A binder for this site has to cover a helical surface where aliphatic and aromatic side chains lie among glutamines and charged groups. The chemical problem is to bury the nonpolar parts snugly without stranding polar atoms away from water or a hydrogen-bonding partner. The target is a DUF732 domain-containing protein from Mycolicibacter, possibly just one domain of it, and the binder is a nanobody.

Target sequence: MAAATPAGAPIGVPVASADSQDDYYLQQLKKYGIPTNDTKAKKEAIEAGKATCSLKAQGMRDYDVWQALQSKYPKVDQKTIATTSAVATLVYCPQYLHL

Starting nanobody: QVQLQESGGGLVMTGGSLRLSCAVSGRTDDVNLYAWFRQAPGKEREFVSGMLRVLGSTYSADSVKDRFTISRDKTKNTVYLQMNSLKPEDTAVYYCAALRLRPDGGSLHRWSYLYWGQGTQVTVSS

Modelled complex:
Amino acid sequence: MAAATPAGAPIGVPVASADSQDDYYLQQLKKYGIPTNDTKAKKEAIEAGKATCSLKAQGMRDYDVWQALQSKYPKVDQKTIATTSAVATLVYCPQYLHL
Amino acid sequence: QVQLQESGGGLVMTGGSLRLSCAVSGRTDDVNLYAWFRQAPGKEREFVSGMLRVLGSTYSADSVKDRFTISRDKTKNTVYLQMNSLKPEDTAVYYCAALRLRPDGGSLHRWSYLYWGQGTQVTVSS
């Protein structure tokens, strides 16, 4: 029996725009105690979040990701690094969530 | 607090399609992500597709991204997985999941709460 192709078969996977993902990411950071009060702080937080996903795509695990981020942001405490990494993974690259 | 019930699995020929459903009930206001995972015999459970509850953005594993689509009907509070162009390697038990971040900042890297459904078997034959 040949399987029916569903009407309107997907041509591509819908994805949120980069701006709406970034806004949601920043909102979640604020919820977990990491506010971004100006444009520079927002940009740096987004860069750190996307760096998290790039590092995980290279196969790095959480500890190594945190160490790499800590080297780049030496004045940021470890809890903030870990929280940023978790929120970024959820929002930008949930395929790397450690379940 | 959140209950998940999958349905729609079954036997299908290579190239066929199935739509899985996940009925969601309970308190969902703190759920961050709805997701589908799958587990084939002798393999680890792997991410298939996910959807952020609030934003609605979707994510899929590279192996399925052109063939599987996650969606949600808010009125029915149901999450779907449309699976097209099925291959024998898609054979697995498929699980619906709901995930929330822990507010405990000391353990954010250990996701404290996943709610899982019971799973539904998908078998793709030649």

All structures here are computed, and every statement about binding comes from a predicted score for the interface, with nothing measured. Residues are numbered sequentially along each chain, not by an antibody convention.

In the starting model, the nanobody's Asn32 and Leu33 in CDR1, Leu52 in CDR2, and Leu101 and Trp111 in CDR3 gather around target Leu90. CDR2 also covers target Tyr24, while framework phenylalanines meet the target's C-terminal end. Each candidate is made from the parent, meaning the best design so far, and its mutations carry forward only if it becomes the new parent.

The first candidate, Tyr59Asp + Leu101His, scores far below the parent. Binder Tyr59 originally hydrogen-bonds to target Gln21 and the backbone of Val91, and rests against Val91, Tyr92 and Pro94. Binder Leu101 sits among target Tyr32, Val87 and Leu90. The candidate has no reliable bound model, so its contacts are unknown. A polar histidine plausibly suits that nonpolar patch poorly, but its effect cannot be separated from the aspartate's.

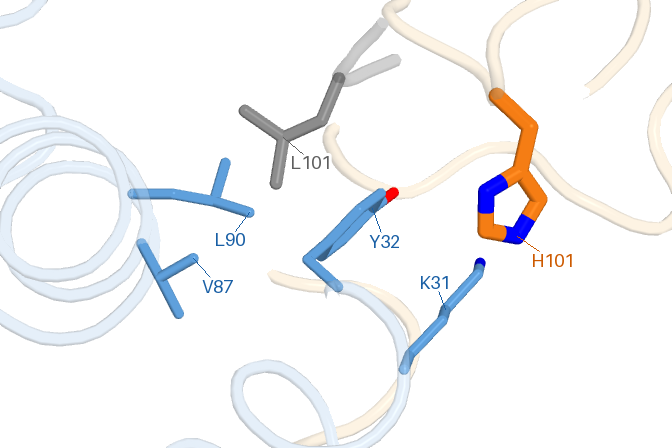
Leu101His laid onto the parent's pose, with the old side chain in gray, the new one in orange, and target Lys31, Tyr32, Val87 and Leu90 in blue. The close-ups each come from a single predicted structure, whose polar contacts are dashed; the text follows the consensus of the predictions, so the two can differ.

With Leu33Pro + Tyr59Leu, predicted binding is much weaker. In the parent, binder Leu33 lies against target Leu90 and Pro94; the candidate cannot be placed with confidence. Proline restricts the CDR1 backbone, and leucine at 59 lacks tyrosine's hydrogen-bonding hydroxyl, so either mutation could contribute.

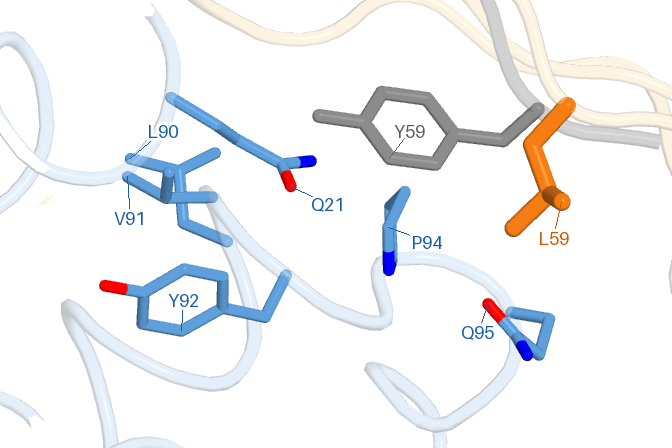
Tyr59Leu with target Gln21, Leu90, Val91, Tyr92, Pro94 and Gln95.

Leu101Tyr + Pro103Asp is expected to reduce affinity sharply. Both CDR3 positions face target Tyr32, although Pro103 only grazes it. Again no trustworthy pose emerges. Tyrosine may be too large for the leucine's space, while aspartate adds a charge and removes proline's restraint on the loop.

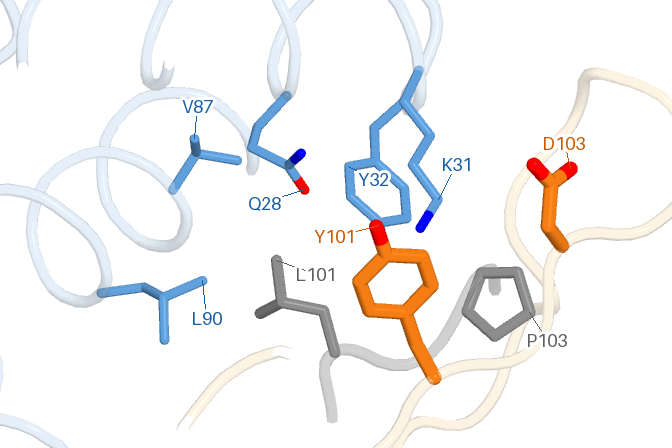
Leu101Tyr + Pro103Asp laid onto the parent's pose, with target Gln28, Lys31, Tyr32, Val87 and Leu90.

Val54Trp + Leu101Trp scores far below the parent. Binder Val54, in CDR2, normally touches target Tyr24, so both mutations put a bulky indole where a smaller side chain already reaches the target. Crowding is a reasonable inference, though the model is too uncertain to show it.

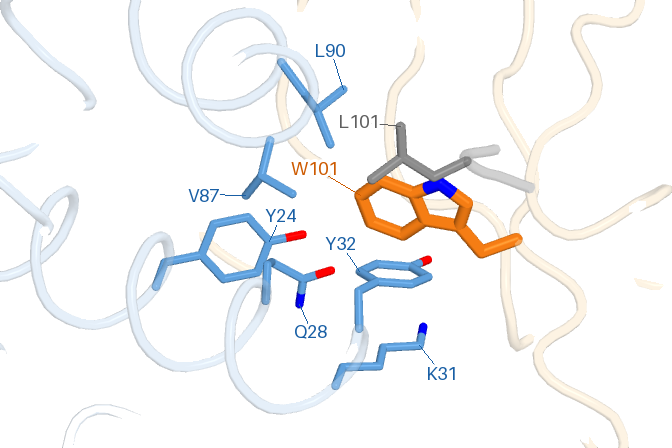
Leu101Trp laid onto the parent's pose, with target Tyr24, Gln28, Lys31, Tyr32, Val87 and Leu90.

Leu114Ser, in CDR3, is expected to enhance affinity, and this candidate becomes the parent. The leucine touches the target's terminal Leu99, whereas serine makes no lasting contact. Losing a contact does not explain a gain. Perhaps a small polar residue at this edge lets the loop or the target's tail settle more comfortably.

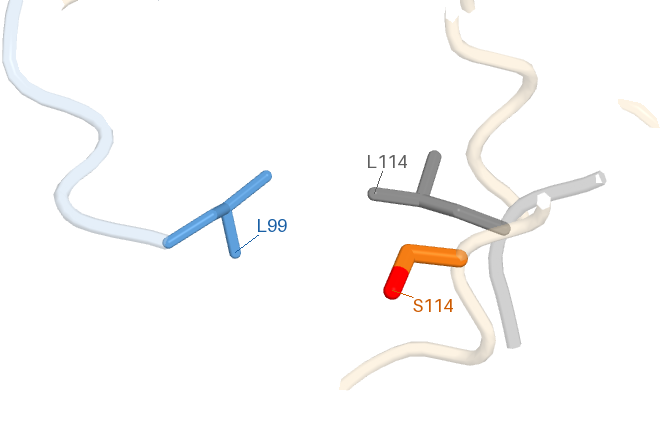
Leu114Ser with target Leu99.

For Ser57Trp, predicted binding is weaker than the new parent's. This CDR2 serine only brushes target Ala16, while tryptophan reaches Pro6, Ala16, Ser17 and Gln21. Meanwhile binder Leu33 loses its contact with target Leu90. Added surface toward the target's N-terminus may therefore come at the expense of fit in the middle of the site.

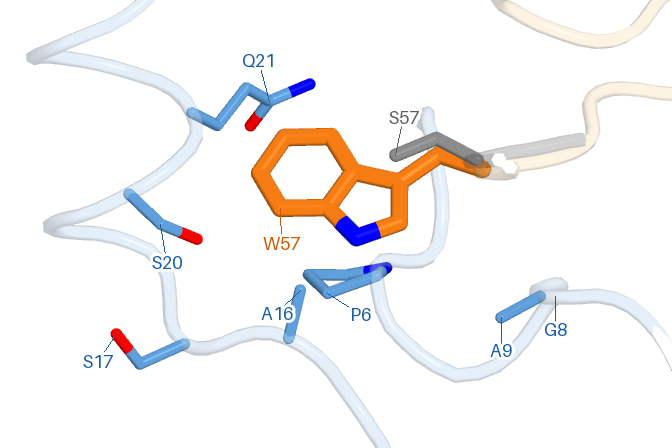
Ser57Trp with nearby target residues, including Pro6, Ala16, Ser17 and Gln21.

Asp30Ser scores about level with the parent and is not kept. The CDR1 aspartate forms a salt bridge with target Lys31, and serine has no stable partner. The bridge apparently adds little, as is common when an ion pair must compete with water.

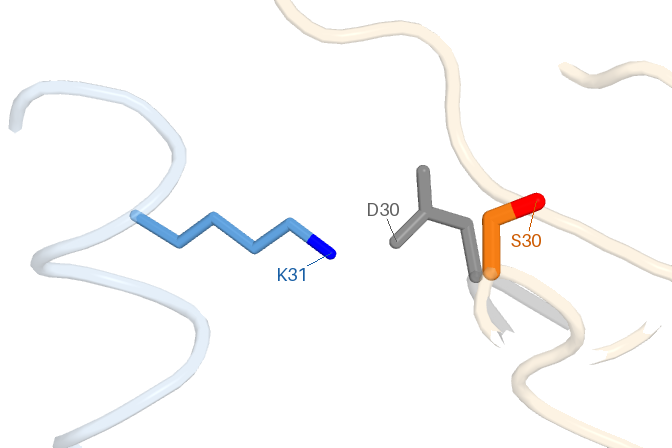
Asp30Ser with target Lys31.

Asn32Gly + Pro103Ser makes predicted binding much weaker. In the parent, binder Asn32 hydrogen-bonds to target Tyr24 and Gln28 and leans on Leu90. Glycine keeps only a faint touch on Leu90, the new Ser103 skims target Tyr32 and Thr83, and the nanobody shifts position. Loss of the amide's hydrogen bonds is a plausible cause, but both mutations may also loosen their loops.

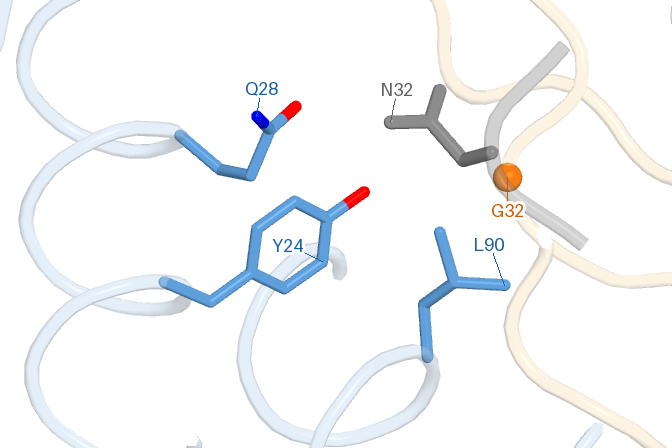
Asn32Gly with target Tyr24, Gln28 and Leu90.

Ser57Thr + Arg110Val scores above the parent and replaces it. In CDR3, Arg110 has no persistent contact, whereas valine settles against target Ala86. Binder position 57 trades a glancing contact with target Ala16 for one with Gln21, and binder Tyr59 regains packing against target Val91. A compact nonpolar group is a sensible match for alanine's methyl, although neither mutation is tested alone.

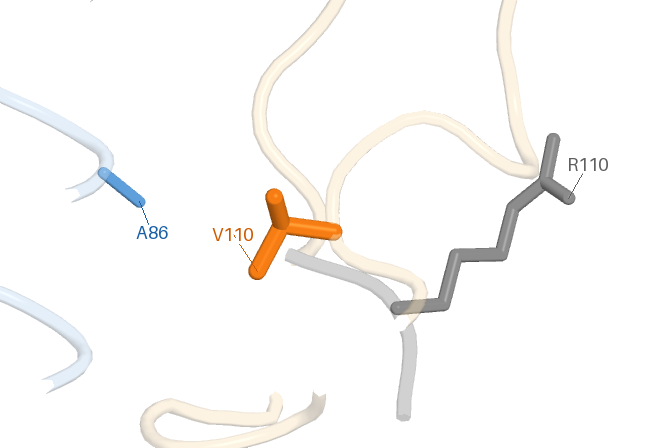
Arg110Val with target Ala86.

Tyr59Lys + Gly105Thr leaves predicted binding essentially unchanged, so the parent stays. Lysine gives up the tyrosine's hydrogen bonds and lies along target Pro94 and Gln95. In CDR3, threonine loses glycine's marginal contacts with target Lys79 and Thr83. Elsewhere, binder Leu52 picks up target Val91 and binder Thr57 picks up Ala16, which may compensate. Tyr59 is thus replaceable in this setting, a caution against blaming it for the earlier paired losses.

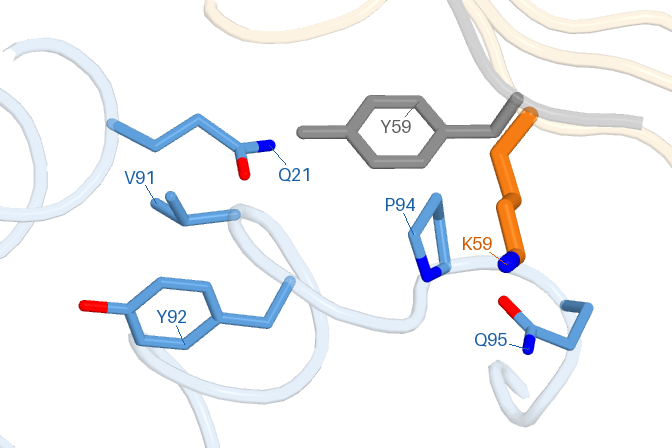
Tyr59Lys with target Gln21, Val91, Tyr92, Pro94 and Gln95.

With Leu99Phe + Leu108Gln, both in CDR3, predicted binding is stronger, and the pair carries forward. Binder Leu99 touches the target's own Leu99, while phenylalanine meets target Leu97. Binder position 108 stays peripheral, moving from target Trp66 to Lys79. The whole pose also adjusts: binder Leu101 gains target Gln28 and Ala86, and binder His109 gains Lys79, while binder Phe37 and Val54 lose their packing on target Leu99 and Tyr24, respectively. The benefit may lie in this reseating of CDR3, and it cannot be assigned to either mutation.

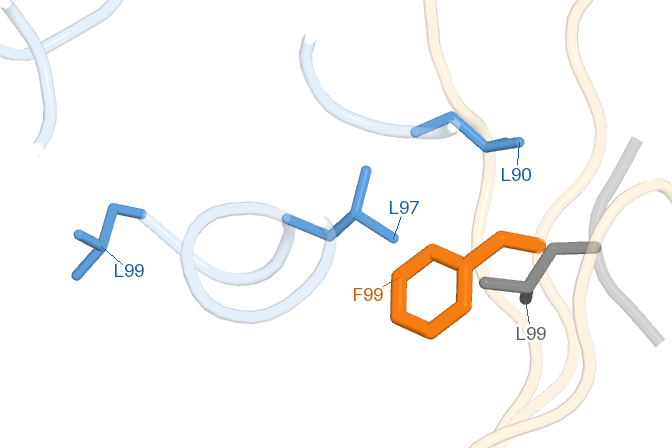
Binder Leu99Phe with target Leu90, Leu97 and Leu99.

His109Pro + Ser112Pro is expected to reduce affinity. Binder His109, in CDR3, spans target Trp66, Gln78, Lys79 and Ala82, of which proline keeps only Ala82. Binder Pro112 firms up a light contact with target Leu97, binder Val54 returns to Tyr24, and the backbone of binder Gly106 hydrogen-bonds to Lys79. However, binder Leu101 loses target Gln28 and Ala86. The gains seem too small to repay the thinner coverage at 101 and 109.

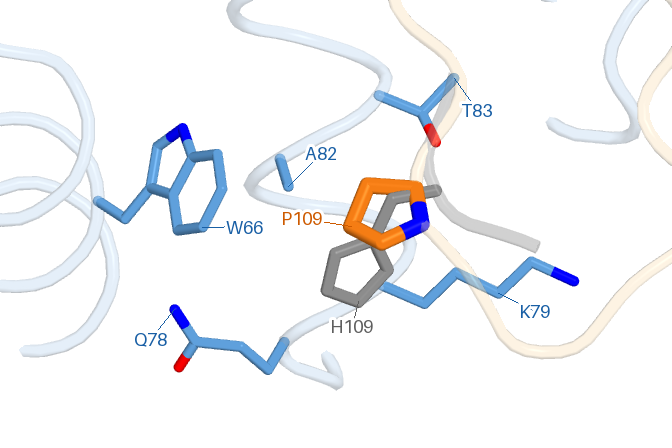
His109Pro with target Trp66, Gln78, Lys79, Ala82 and Thr83.

Leu101Ile + Pro103Ala scores below the parent. Isoleucine retains target Tyr32, Ala86, Val87 and Leu90, but lacks leucine's contact with Gln28 and its backbone hydrogen bond to Tyr32. Alanine still touches target Tyr32, while binder His109 loses Lys79. Branching closer to the backbone, or removal of the proline ring, may alter the loop's shape even though the chemistry stays nonpolar.

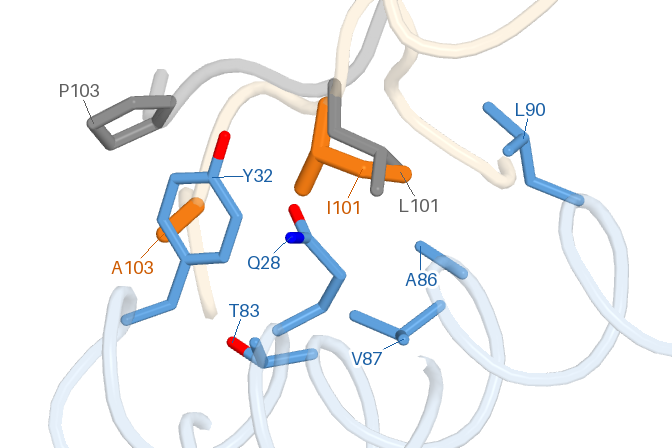
Leu101Ile + Pro103Ala with target Gln28, Tyr32, Thr83, Ala86, Val87 and Leu90.

For Leu33Tyr + Leu55Val, predicted binding is much weaker. Tyrosine keeps target Pro94 but exchanges Leu90 for Leu97. In CDR2, the shorter valine holds target Tyr24 and lets go of Ser20. Binder Asn32 also loses its hydrogen bond to Tyr24, and binder Leu101 its contact with Gln28. One reading is that the larger ring cannot sit where leucine does and disturbs its neighbours, though the valine may share responsibility.

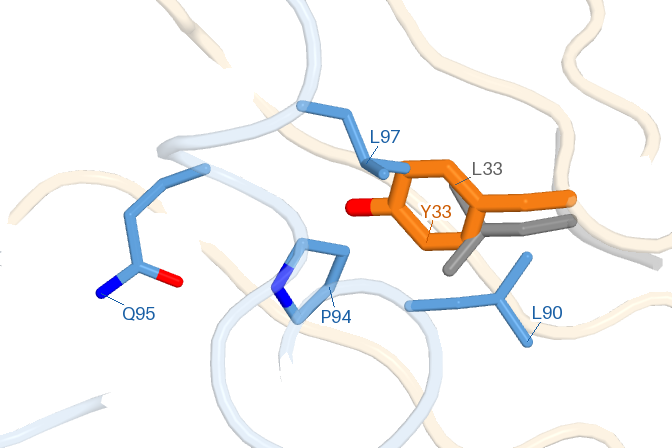
Leu33Tyr with target Leu90, Pro94, Gln95 and Leu97.

Ser107Gly is expected to leave affinity about the same and is not adopted. This CDR3 serine has no consistent target contact, and glycine merely grazes target Lys79. Binder His109 loses its packing on that lysine, suggesting that this particular contact matters little by itself.

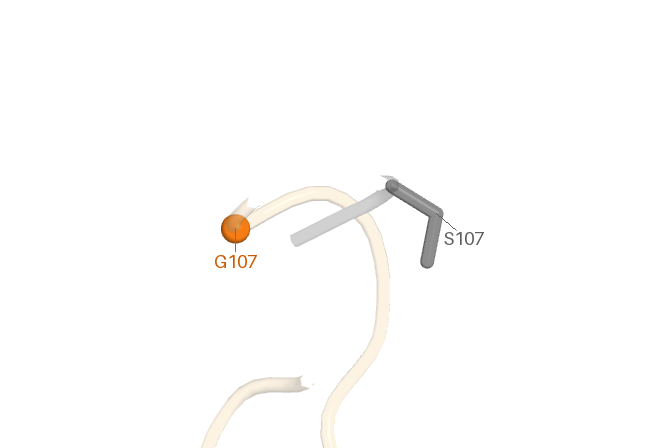
Ser107Gly with the parent laid onto the new pose and no target residue near enough to draw.

His109Pro alone scores below the parent. Proline touches target Lys79 and Ala82 but no longer reaches Trp66 or Gln78, and binder Leu55 loses target Ser20. New backbone hydrogen bonds, from binder Gly106 to target Lys79 and from binder Val110 to target Thr83, do not make up the difference. This mutation is therefore unfavorable even without Ser112Pro, probably through loss of the histidine ring's reach or through proline's constraint on the loop.

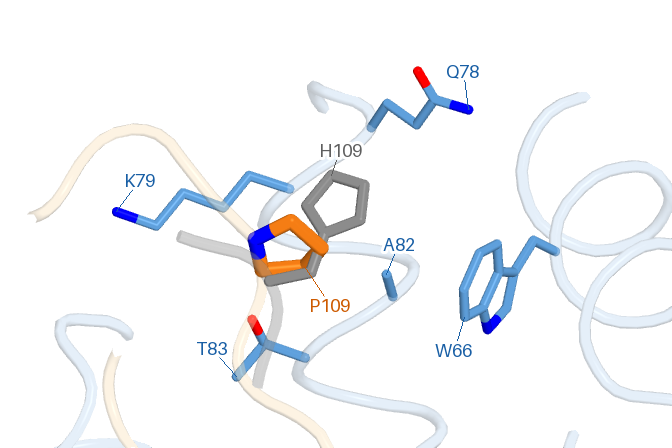
His109Pro as a single mutation, with target Trp66, Gln78, Lys79, Ala82 and Thr83.

Leu101Ser is expected to reduce affinity greatly. Leucine contacts target Gln28, Tyr32, Ala86, Val87 and Leu90, whereas serine keeps only Tyr32, without the backbone hydrogen bond. Binder Val54 and Phe99 gain target Tyr24 and Leu90, but binder Tyr59, His109 and Trp111 lose packing on Val91, Lys79 and Trp66, respectively. This single mutation isolates the importance of position 101, where a small polar side chain presumably leaves the hydrophobic patch unfilled.

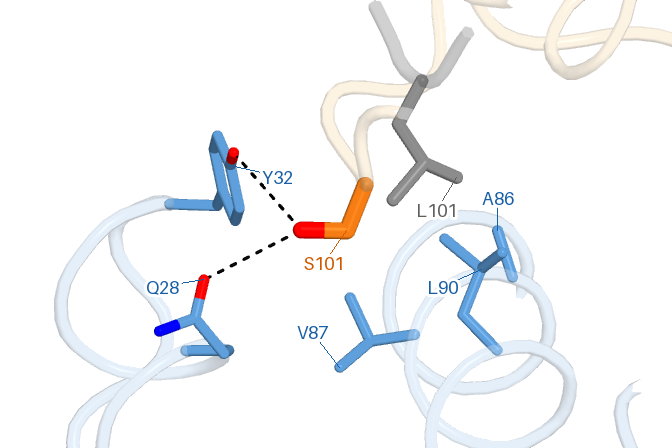
Leu101Ser with target Gln28, Tyr32, Ala86, Val87 and Leu90.

Leu33Glu + Val54Pro scores far below the parent. Glutamate abandons target Leu90 and Pro94 and scarcely reaches Leu97. Proline sits more firmly on target Tyr24 than valine does, but binder Asn32 loses its hydrogen bond to Gln28 and binder His109 loses Lys79. A carboxylate is costly to bury against nonpolar groups, which could explain the result, although proline may also distort CDR2.

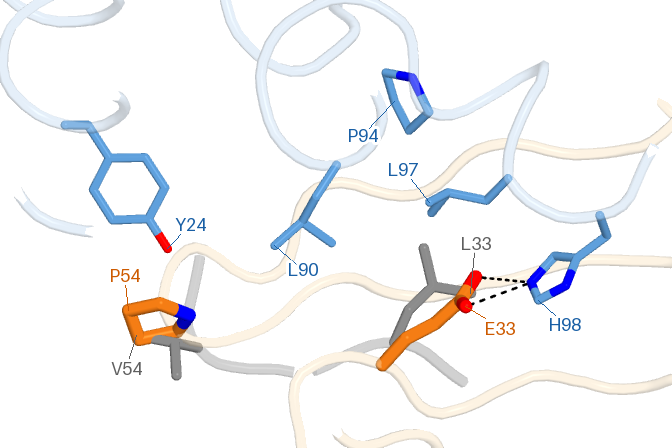
Leu33Glu + Val54Pro with target Tyr24, Leu90, Pro94, Leu97 and His98.

The best design overall carries Ser57Thr + Leu99Phe + Leu108Gln + Arg110Val + Leu114Ser. Its predicted binding is much stronger than the starting nanobody's, and its interface is modelled with confidence.

Final nanobody: QVQLQESGGGLVMTGGSLRLSCAVSGRTDDVNLYAWFRQAPGKEREFVSGMLRVLGTTYSADSVKDRFTISRDKTKNTVYLQMNSLKPEDTAVYYCAAFRLRPDGGSQHVWSYSYWGQGTQVTVSS

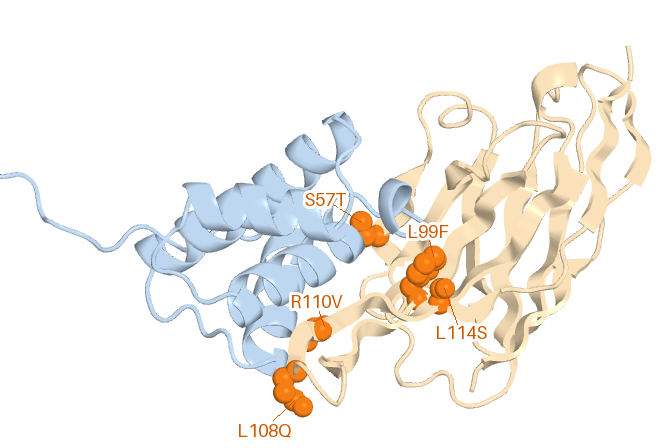
The whole final complex, with the target in pale blue, the binder in pale orange, and side chains that differ from the start as orange spheres.

Against this target, the predictions favor closely fitted aliphatic side chains around target Leu90. The clearest case is binder Leu101, which links target Tyr32 to Ala86, Val87 and Leu90: every candidate replacing it scores lower, including serine alone. Binder His109 is preferred to proline beside target Trp66 and Gln78. The predictions also favor keeping binder Leu33 on target Leu90 and Pro94, the Asn32 amide bonded to target Tyr24 and Gln28, and Pro103 against target Tyr32, though that evidence comes only from paired mutations.

Around this core, the favored design has a compact nonpolar Val110, which ends up against target Tyr32 and Thr83, and an aromatic Phe99 on target Leu97. These arrive together with the polar Thr57 and Gln108, respectively, and share the credit with them. Serine is preferred to leucine at binder position 114, while positions 30, 59, 105 and 107 each tolerate at least one replacement. The predictions argue against tryptophan at 57 and proline at 109, and against candidates that put aromatic, polar or charged residues in place of the leucines at 33 and 101. New contacts at the rim appear to help only when the central packing survives.